The target is the N-terminal Rossmann domain of ketol-acid reductoisomerase (NADP(+)) 2 from Bacillus anthracis.

Target sequence: MKTYYEQDANVGLLQGKTVAVIGYGSQGHAQAQNLRDSGVEVVVGVRPGKSFEVAKADGFEVMSVSEAVRTAQVVQMLLPDEQQAHVYKAEVEENLREGQMLLFSHGFNIHFGQINPPSYVDVAMVAPKSPGHLVRRVFQEGNGVPALVAVHQDATGTALHVALAYAKGVGCTRAGVIET

Starting minibinder sequence: GATPEEIEIRQEVLKAMAGKPELAEEIEGLQILLSIGAPKSFLIFLKYYIEFLEEHPDEYKDELKELKKHGAKLEKVLKKNRKEAAANGEEDN

All structures and effects on binding described here are predicted by computation, and none is measured in a laboratory.

Problem: The starting design has no reliably modelled position on the target, so no contacts can be assigned to its Gly29, in helix 2. What does G29F do?

Solution: The substitution is predicted to be deleterious, and Gly29 stays. The binder's placement remains uncertain, so contacts cannot explain the loss.

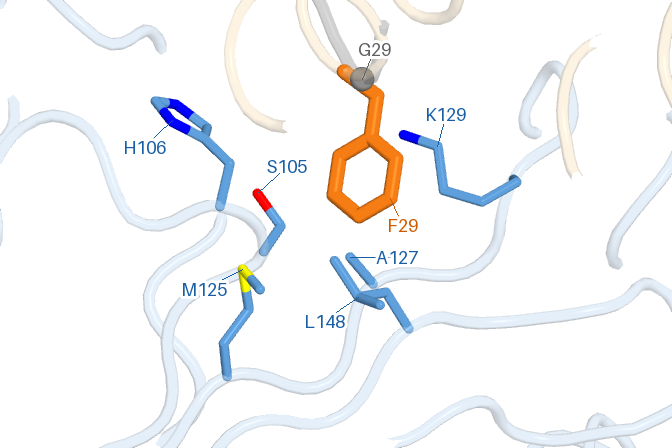
G29F is shown near target Ser105, His106, Lys129 and Leu148, with the old binder laid onto the new pose, the old residue gray, the new orange and the target's residues blue. Dashes in these pictures mark polar contacts in a single prediction; the description keeps to bonds found in a majority of the models.

Problem: Binder Tyr48, in helix 3, likewise has no dependable partners. What if Y48E trades its ring for a negative charge?

Solution: The prediction is deleterious, so the tyrosine is kept. Neither version docks convincingly enough to suggest why.

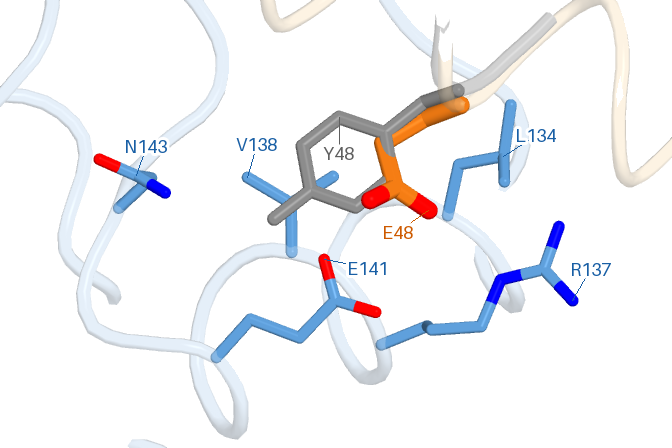
Y48E is shown with target Leu134, Arg137, Val138, Glu141 and Asn143.

Problem: E28I replaces an acid in helix 2, its contacts also unknown, with a branched hydrocarbon. Does that matter?

Solution: It is predicted to be neutral, and binder Glu28 remains. Without a settled interface, this says little about what the position needs.

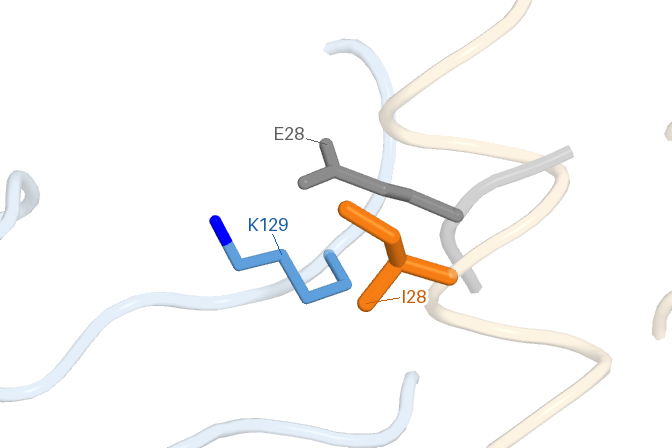
E28I appears beside target Lys129.

Problem: Binder Phe42, in helix 3, has no established contacts either. How does the larger ring of F42W fare?

Solution: A neutral effect is predicted, and the substitution is dropped. The model still cannot place the binder with confidence.

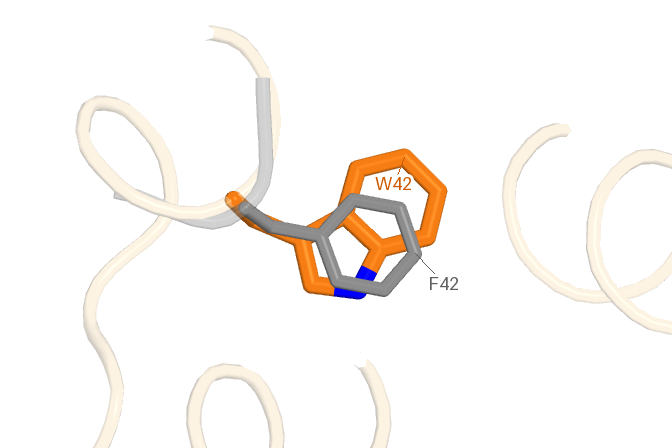
F42W is shown with no target residue near enough to draw.

Problem: F52D turns another unplaced phenylalanine of helix 3 into a short acid. What follows?

Solution: This is predicted to be beneficial and gives the best design so far. The binder now docks credibly, its Asp52 hydrogen-bonding to target His133 and resting against both His133 and Leu134. A directional polar bond, which phenylalanine cannot supply, probably helps locate the helix.

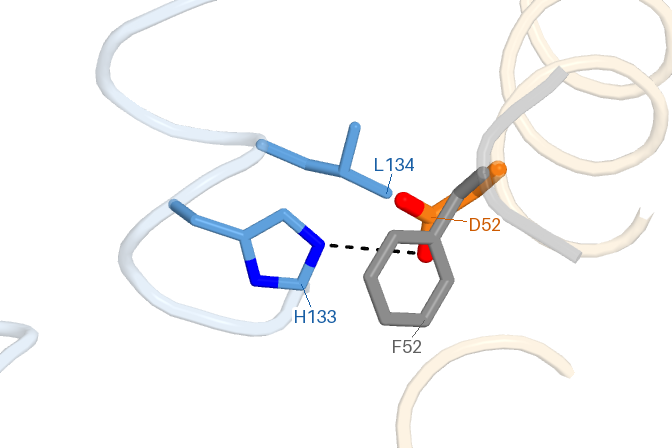
F52D is drawn with target His133 and Leu134.

Problem: With binder Asp52 touching target His133 and Leu134, what happens when D52I makes the position nonpolar?

Solution: The change is predicted to be deleterious, and Asp52 is retained. The docking becomes uncertain again. Since isoleucine and phenylalanine share this result, the site seems to prefer a hydrogen-bonding group to hydrophobic bulk.

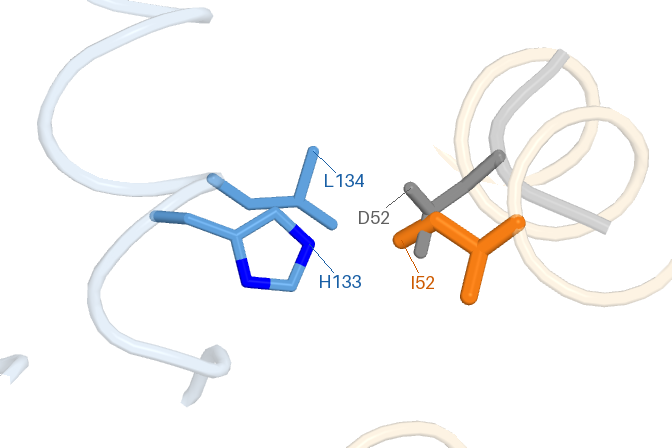
D52I appears next to target His133 and Leu134.

Problem: Binder Phe45, in helix 3, lies against target Val138, Gly144, Val145 and Pro146. What is the effect of F45K?

Solution: It is predicted to be strongly deleterious and is not kept. No trustworthy placement survives, probably because lysine brings a charge into a largely nonpolar patch with nothing to compensate for lost water.

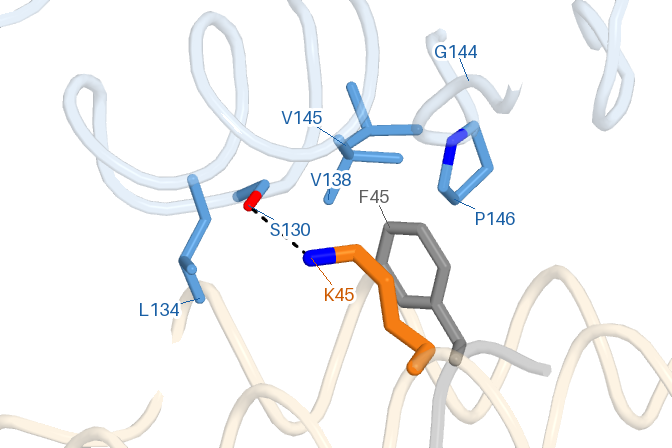
F45K is shown among target Val138, Gly144, Val145 and Pro146.

Problem: In helix 2, binder Glu25 touches target Ser130. What comes of E25Q, which keeps the shape and removes the charge?

Solution: The predicted effect is neutral, so Glu25 stays. Gln25 hydrogen-bonds to the backbone of target Ser130 and also touches Pro131, while binder Phe45 reaches target Ala175. Extra contacts need not make a better design.

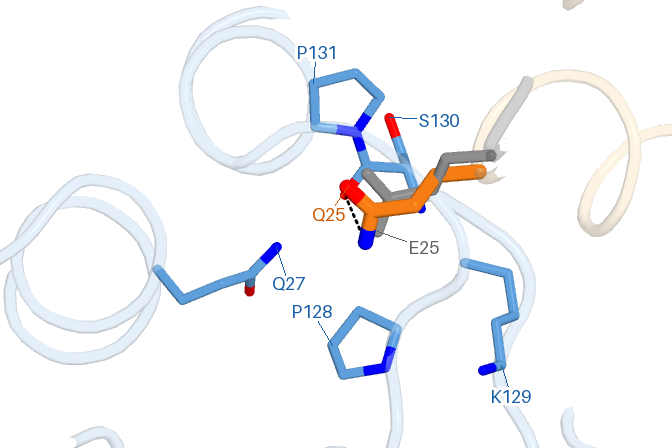
E25Q is drawn with target Pro128, Lys129, Ser130 and Pro131.

Problem: Binder Glu28 now lies along target Lys129 and forms a salt bridge with it. How does E28W compare?

Solution: Tryptophan is predicted to be deleterious and is set aside. It still touches target Lys129, but the salt bridge goes, as does the contact between binder Asp52 and target Leu134. The charge pair probably matters once the binder is docked, which would fit the neutral E28I in the unsettled starting design.

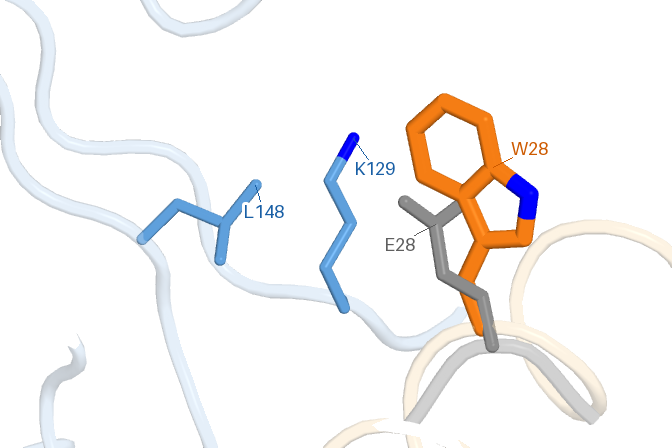
E28W appears with target Lys129 and Leu148.

Problem: Binder Glu26, in helix 2, rests on target Pro131. What does an aromatic ring do here, in E26F?

Solution: The trial is predicted to be neutral, leaving Glu26 in place. Phe26 spans target Pro131 and Leu134, and the backbone of binder Tyr48 hydrogen-bonds to target Arg137, but binder Phe45 loses target Val138. These changes may cancel.

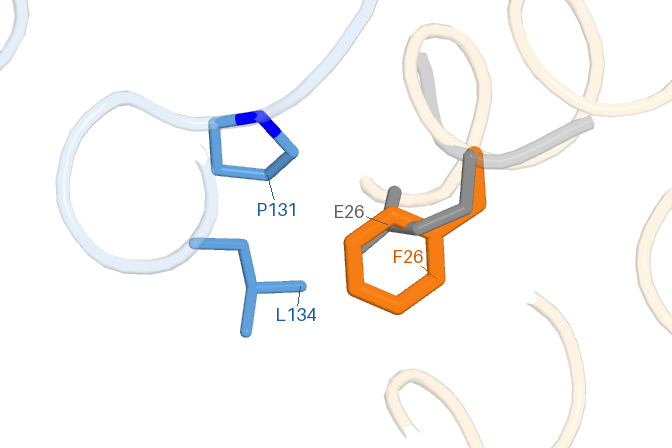
E26F is shown beside target Pro131 and Leu134.

Problem: Binder Leu33, in helix 2, sits against target Pro146. What results from swapping it for its isomer with L33I?

Solution: A strongly deleterious effect is predicted, and Leu33 stays. The complex can no longer be modelled reliably. Isoleucine branches closer to the backbone, which may spoil the fit against the proline and suits a helix less well.

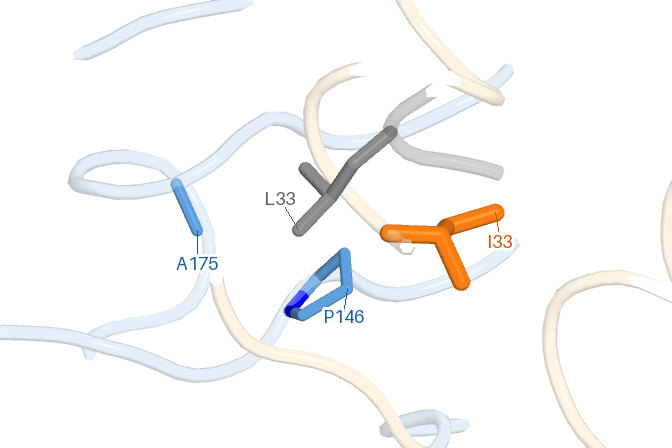
L33I is drawn with target Pro146 and Ala175.

Problem: In helix 3, binder Glu51 makes a salt bridge with target Arg137. What if E51D shortens it by a carbon?

Solution: This is predicted to be slightly deleterious, so Glu51 remains. The bridge persists and binder Ile44 meets target Asn143, but binder Asp52 slips off target Leu134. The shorter acid may require a small shift of the helix.

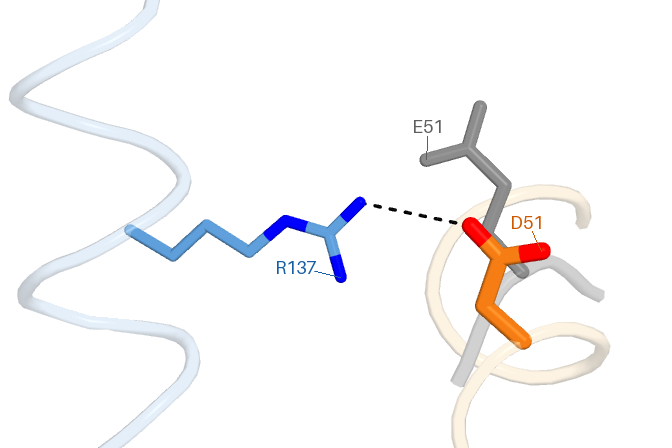
E51D appears beside target Arg137.

Problem: Binder Phe45 still covers target Val138, Gly144, Val145 and Pro146. How does F45L, smaller and still nonpolar, perform?

Solution: Predicted to be strongly beneficial, it joins F52D in the best design so far. Leu45 itself touches only target Pro146, but binder Leu33 gains target Ala175, binder Ile44 gains target Asn143, and binder Tyr49 hydrogen-bonds to target Ser130. Leucine plausibly lets both helices settle better than the ring does, without the charge of lysine.

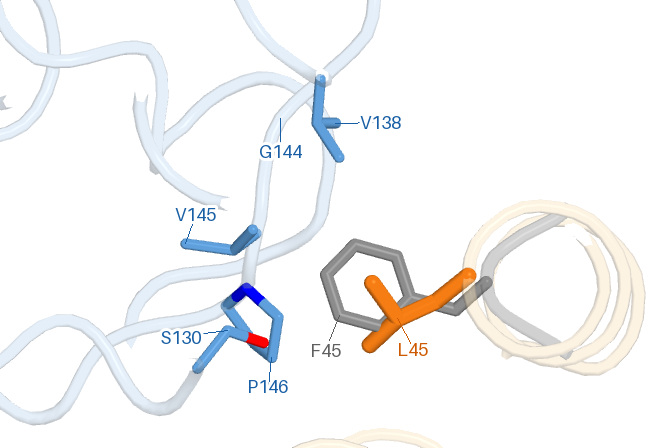
F45L is shown among target Ser130, Val138, Gly144, Val145 and Pro146.

Problem: Binder Ser35, in helix 2, only grazes target Ile178. Does the more hydrophobic S35I change anything?

Solution: The prediction is neutral, and serine is kept. Ile35 merely brushes target Met1 and Ile178, suggesting a peripheral position. Elsewhere, binder Ser41, Tyr48 and Asn93 gain contacts with target Ala175, Asn143 and Tyr5, respectively, to no net advantage.

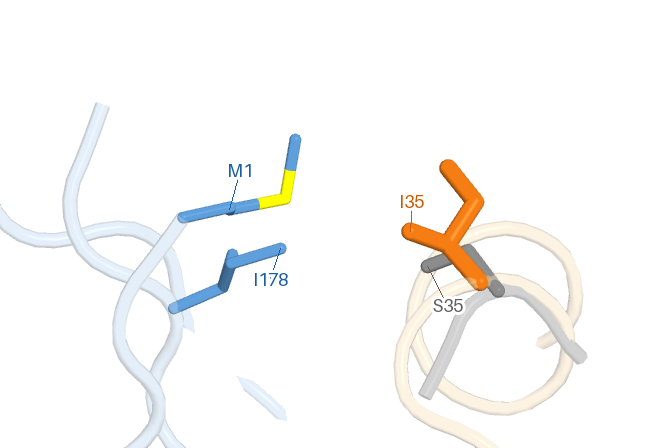
S35I is drawn with target Met1 and Ile178.

Problem: Binder Tyr48 leans on target Val138 and Glu141 and hydrogen-bonds to Glu141 and Asn143. What does Y48T, with its hydroxyl on a much shorter side chain, do?

Solution: It is predicted to be slightly beneficial and enters the best design so far. Thr48 keeps a bond to target Glu141 and touches Arg137 and Val138. Binder Leu45 moves from target Pro146 to Val138, and binder Glu26 reaches target Leu134. However, binder Ile36 loses target Thr3, and binder Glu51 nears the like charge of target Glu141. Removing the long tyrosine may allow a snugger fit that these costs partly offset.

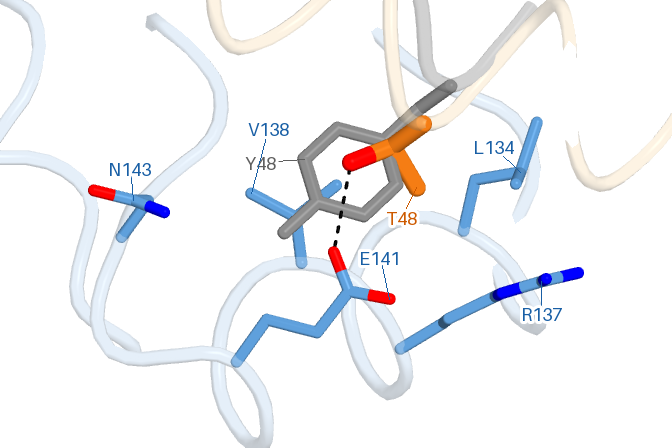
Y48T appears with target Leu134, Arg137, Val138, Glu141 and Asn143.

Problem: Binder Ser35 now makes only glancing contact with target Met1. What happens with the far larger side chain of S35W?

Solution: A slightly deleterious result is predicted, so Ser35 stays. Trp35 does lie against target Met1, but covering a chain end may offer too little to offset the cost of accommodating so large a ring.

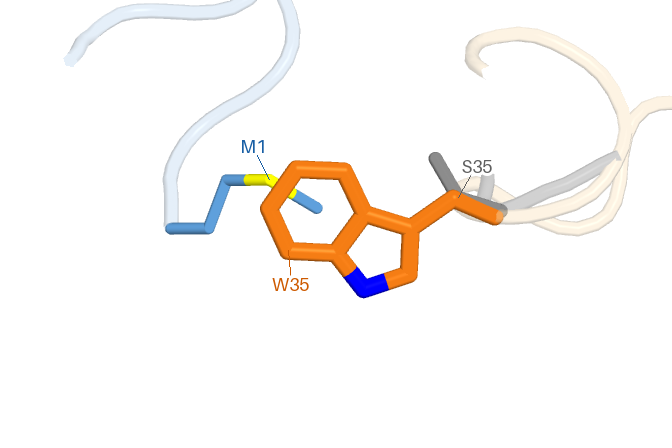
S35W is shown next to target Met1.

Problem: Binder Thr48 contacts target Arg137 and Val138 and bonds to Glu141. How does the polar ring of T48H compare?

Solution: Histidine is predicted to be neutral, and threonine is retained. His48 keeps those partners, adds target Leu134 and hydrogen-bonds to Arg137. Binder Ile36 and Ser41 gain packing, while binder Glu26, Glu28 and Leu45 lose some, so the rearrangement appears to be an even trade.

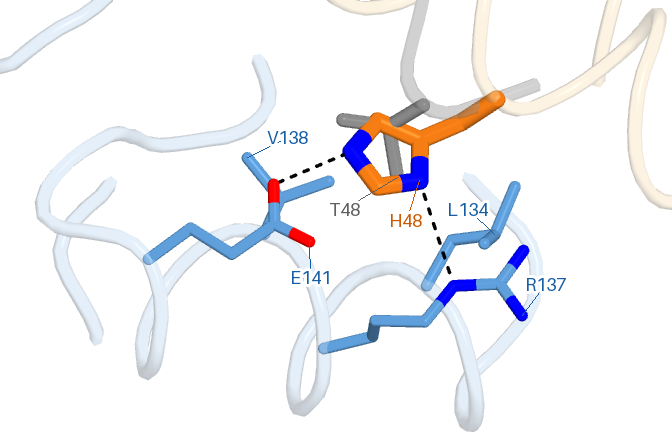
T48H is drawn with target Leu134, Arg137, Val138 and Glu141.

Problem: Binder Ile36, in helix 2, makes a hydrophobic contact with target Ile178. What if I36T introduces a hydroxyl?

Solution: The substitution is predicted to be neutral and is not carried forward. Thr36 hydrogen-bonds to target Thr3 and Tyr5, and the backbones of binder Gly37 and Ala38 bond to target Tyr5 and Ala175, respectively. The Ile178 contact disappears, along with some packing by binder Glu25, Glu26 and Leu33, which probably balances the polar gains.

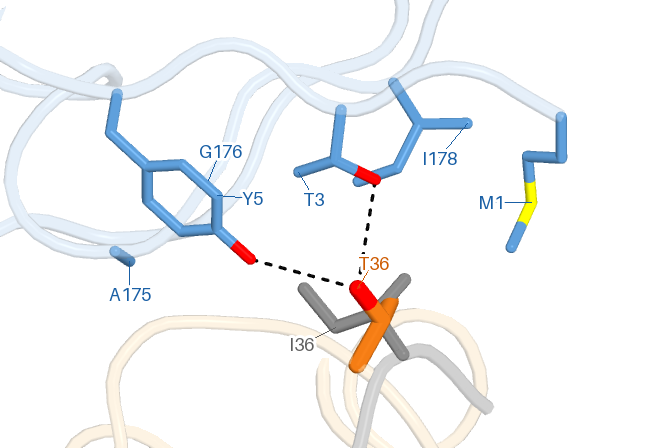
I36T appears among target Thr3, Tyr5, Ala175 and Ile178.

The best design overall carries F52D, F45L and Y48T. Together they are predicted to be strongly beneficial relative to the start, and the interface is modelled with confidence.

Final sequence: GATPEEIEIRQEVLKAMAGKPELAEEIEGLQILLSIGAPKSFLILLKTYIEDLEEHPDEYKDELKELKKHGAKLEKVLKKNRKEAAANGEEDN

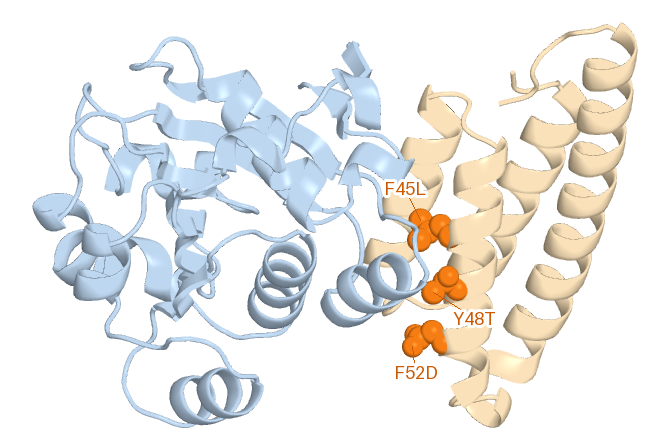
The whole final complex is shown with the target pale blue, the binder pale orange and the side chains changed by F45L, Y48T and F52D as orange spheres.

What, then, does this target want from a binder? Along helix 3, the predictions favor acids facing the target's His133 and Arg137: binder Asp52 hydrogen-bonds to the histidine and joins Glu51 and Glu55 in salt bridges to the arginine. They also favor a medium-sized nonpolar residue, leucine, at binder position 45 near target Val138, and threonine or histidine at position 48 to bond with target Glu141. Binder Tyr49 adds a hydrogen bond to target Ser130.

Along helix 2, the predictions favor binder Glu28 paired with target Lys129, and binder Leu33 against target Pro146 and Ala175. Beside them, the untested binder Ile32 covers target Pro146, Leu148 and Ile178. Binder positions 25, 26 and 36 tolerate the alternatives tried.

The binder substitutions most disfavored in the predictions are lysine at 45 and isoleucine at 33, followed by a hydrophobic residue at 52 or tryptophan at 28, with milder penalties for aspartate at 51 and tryptophan at 35. Phenylalanine at 29 and glutamate at 48 also fare poorly, though both are tried only in the starting design. Throughout, a side chain of suitable size and chemistry counts for more than one that simply touches more of the target.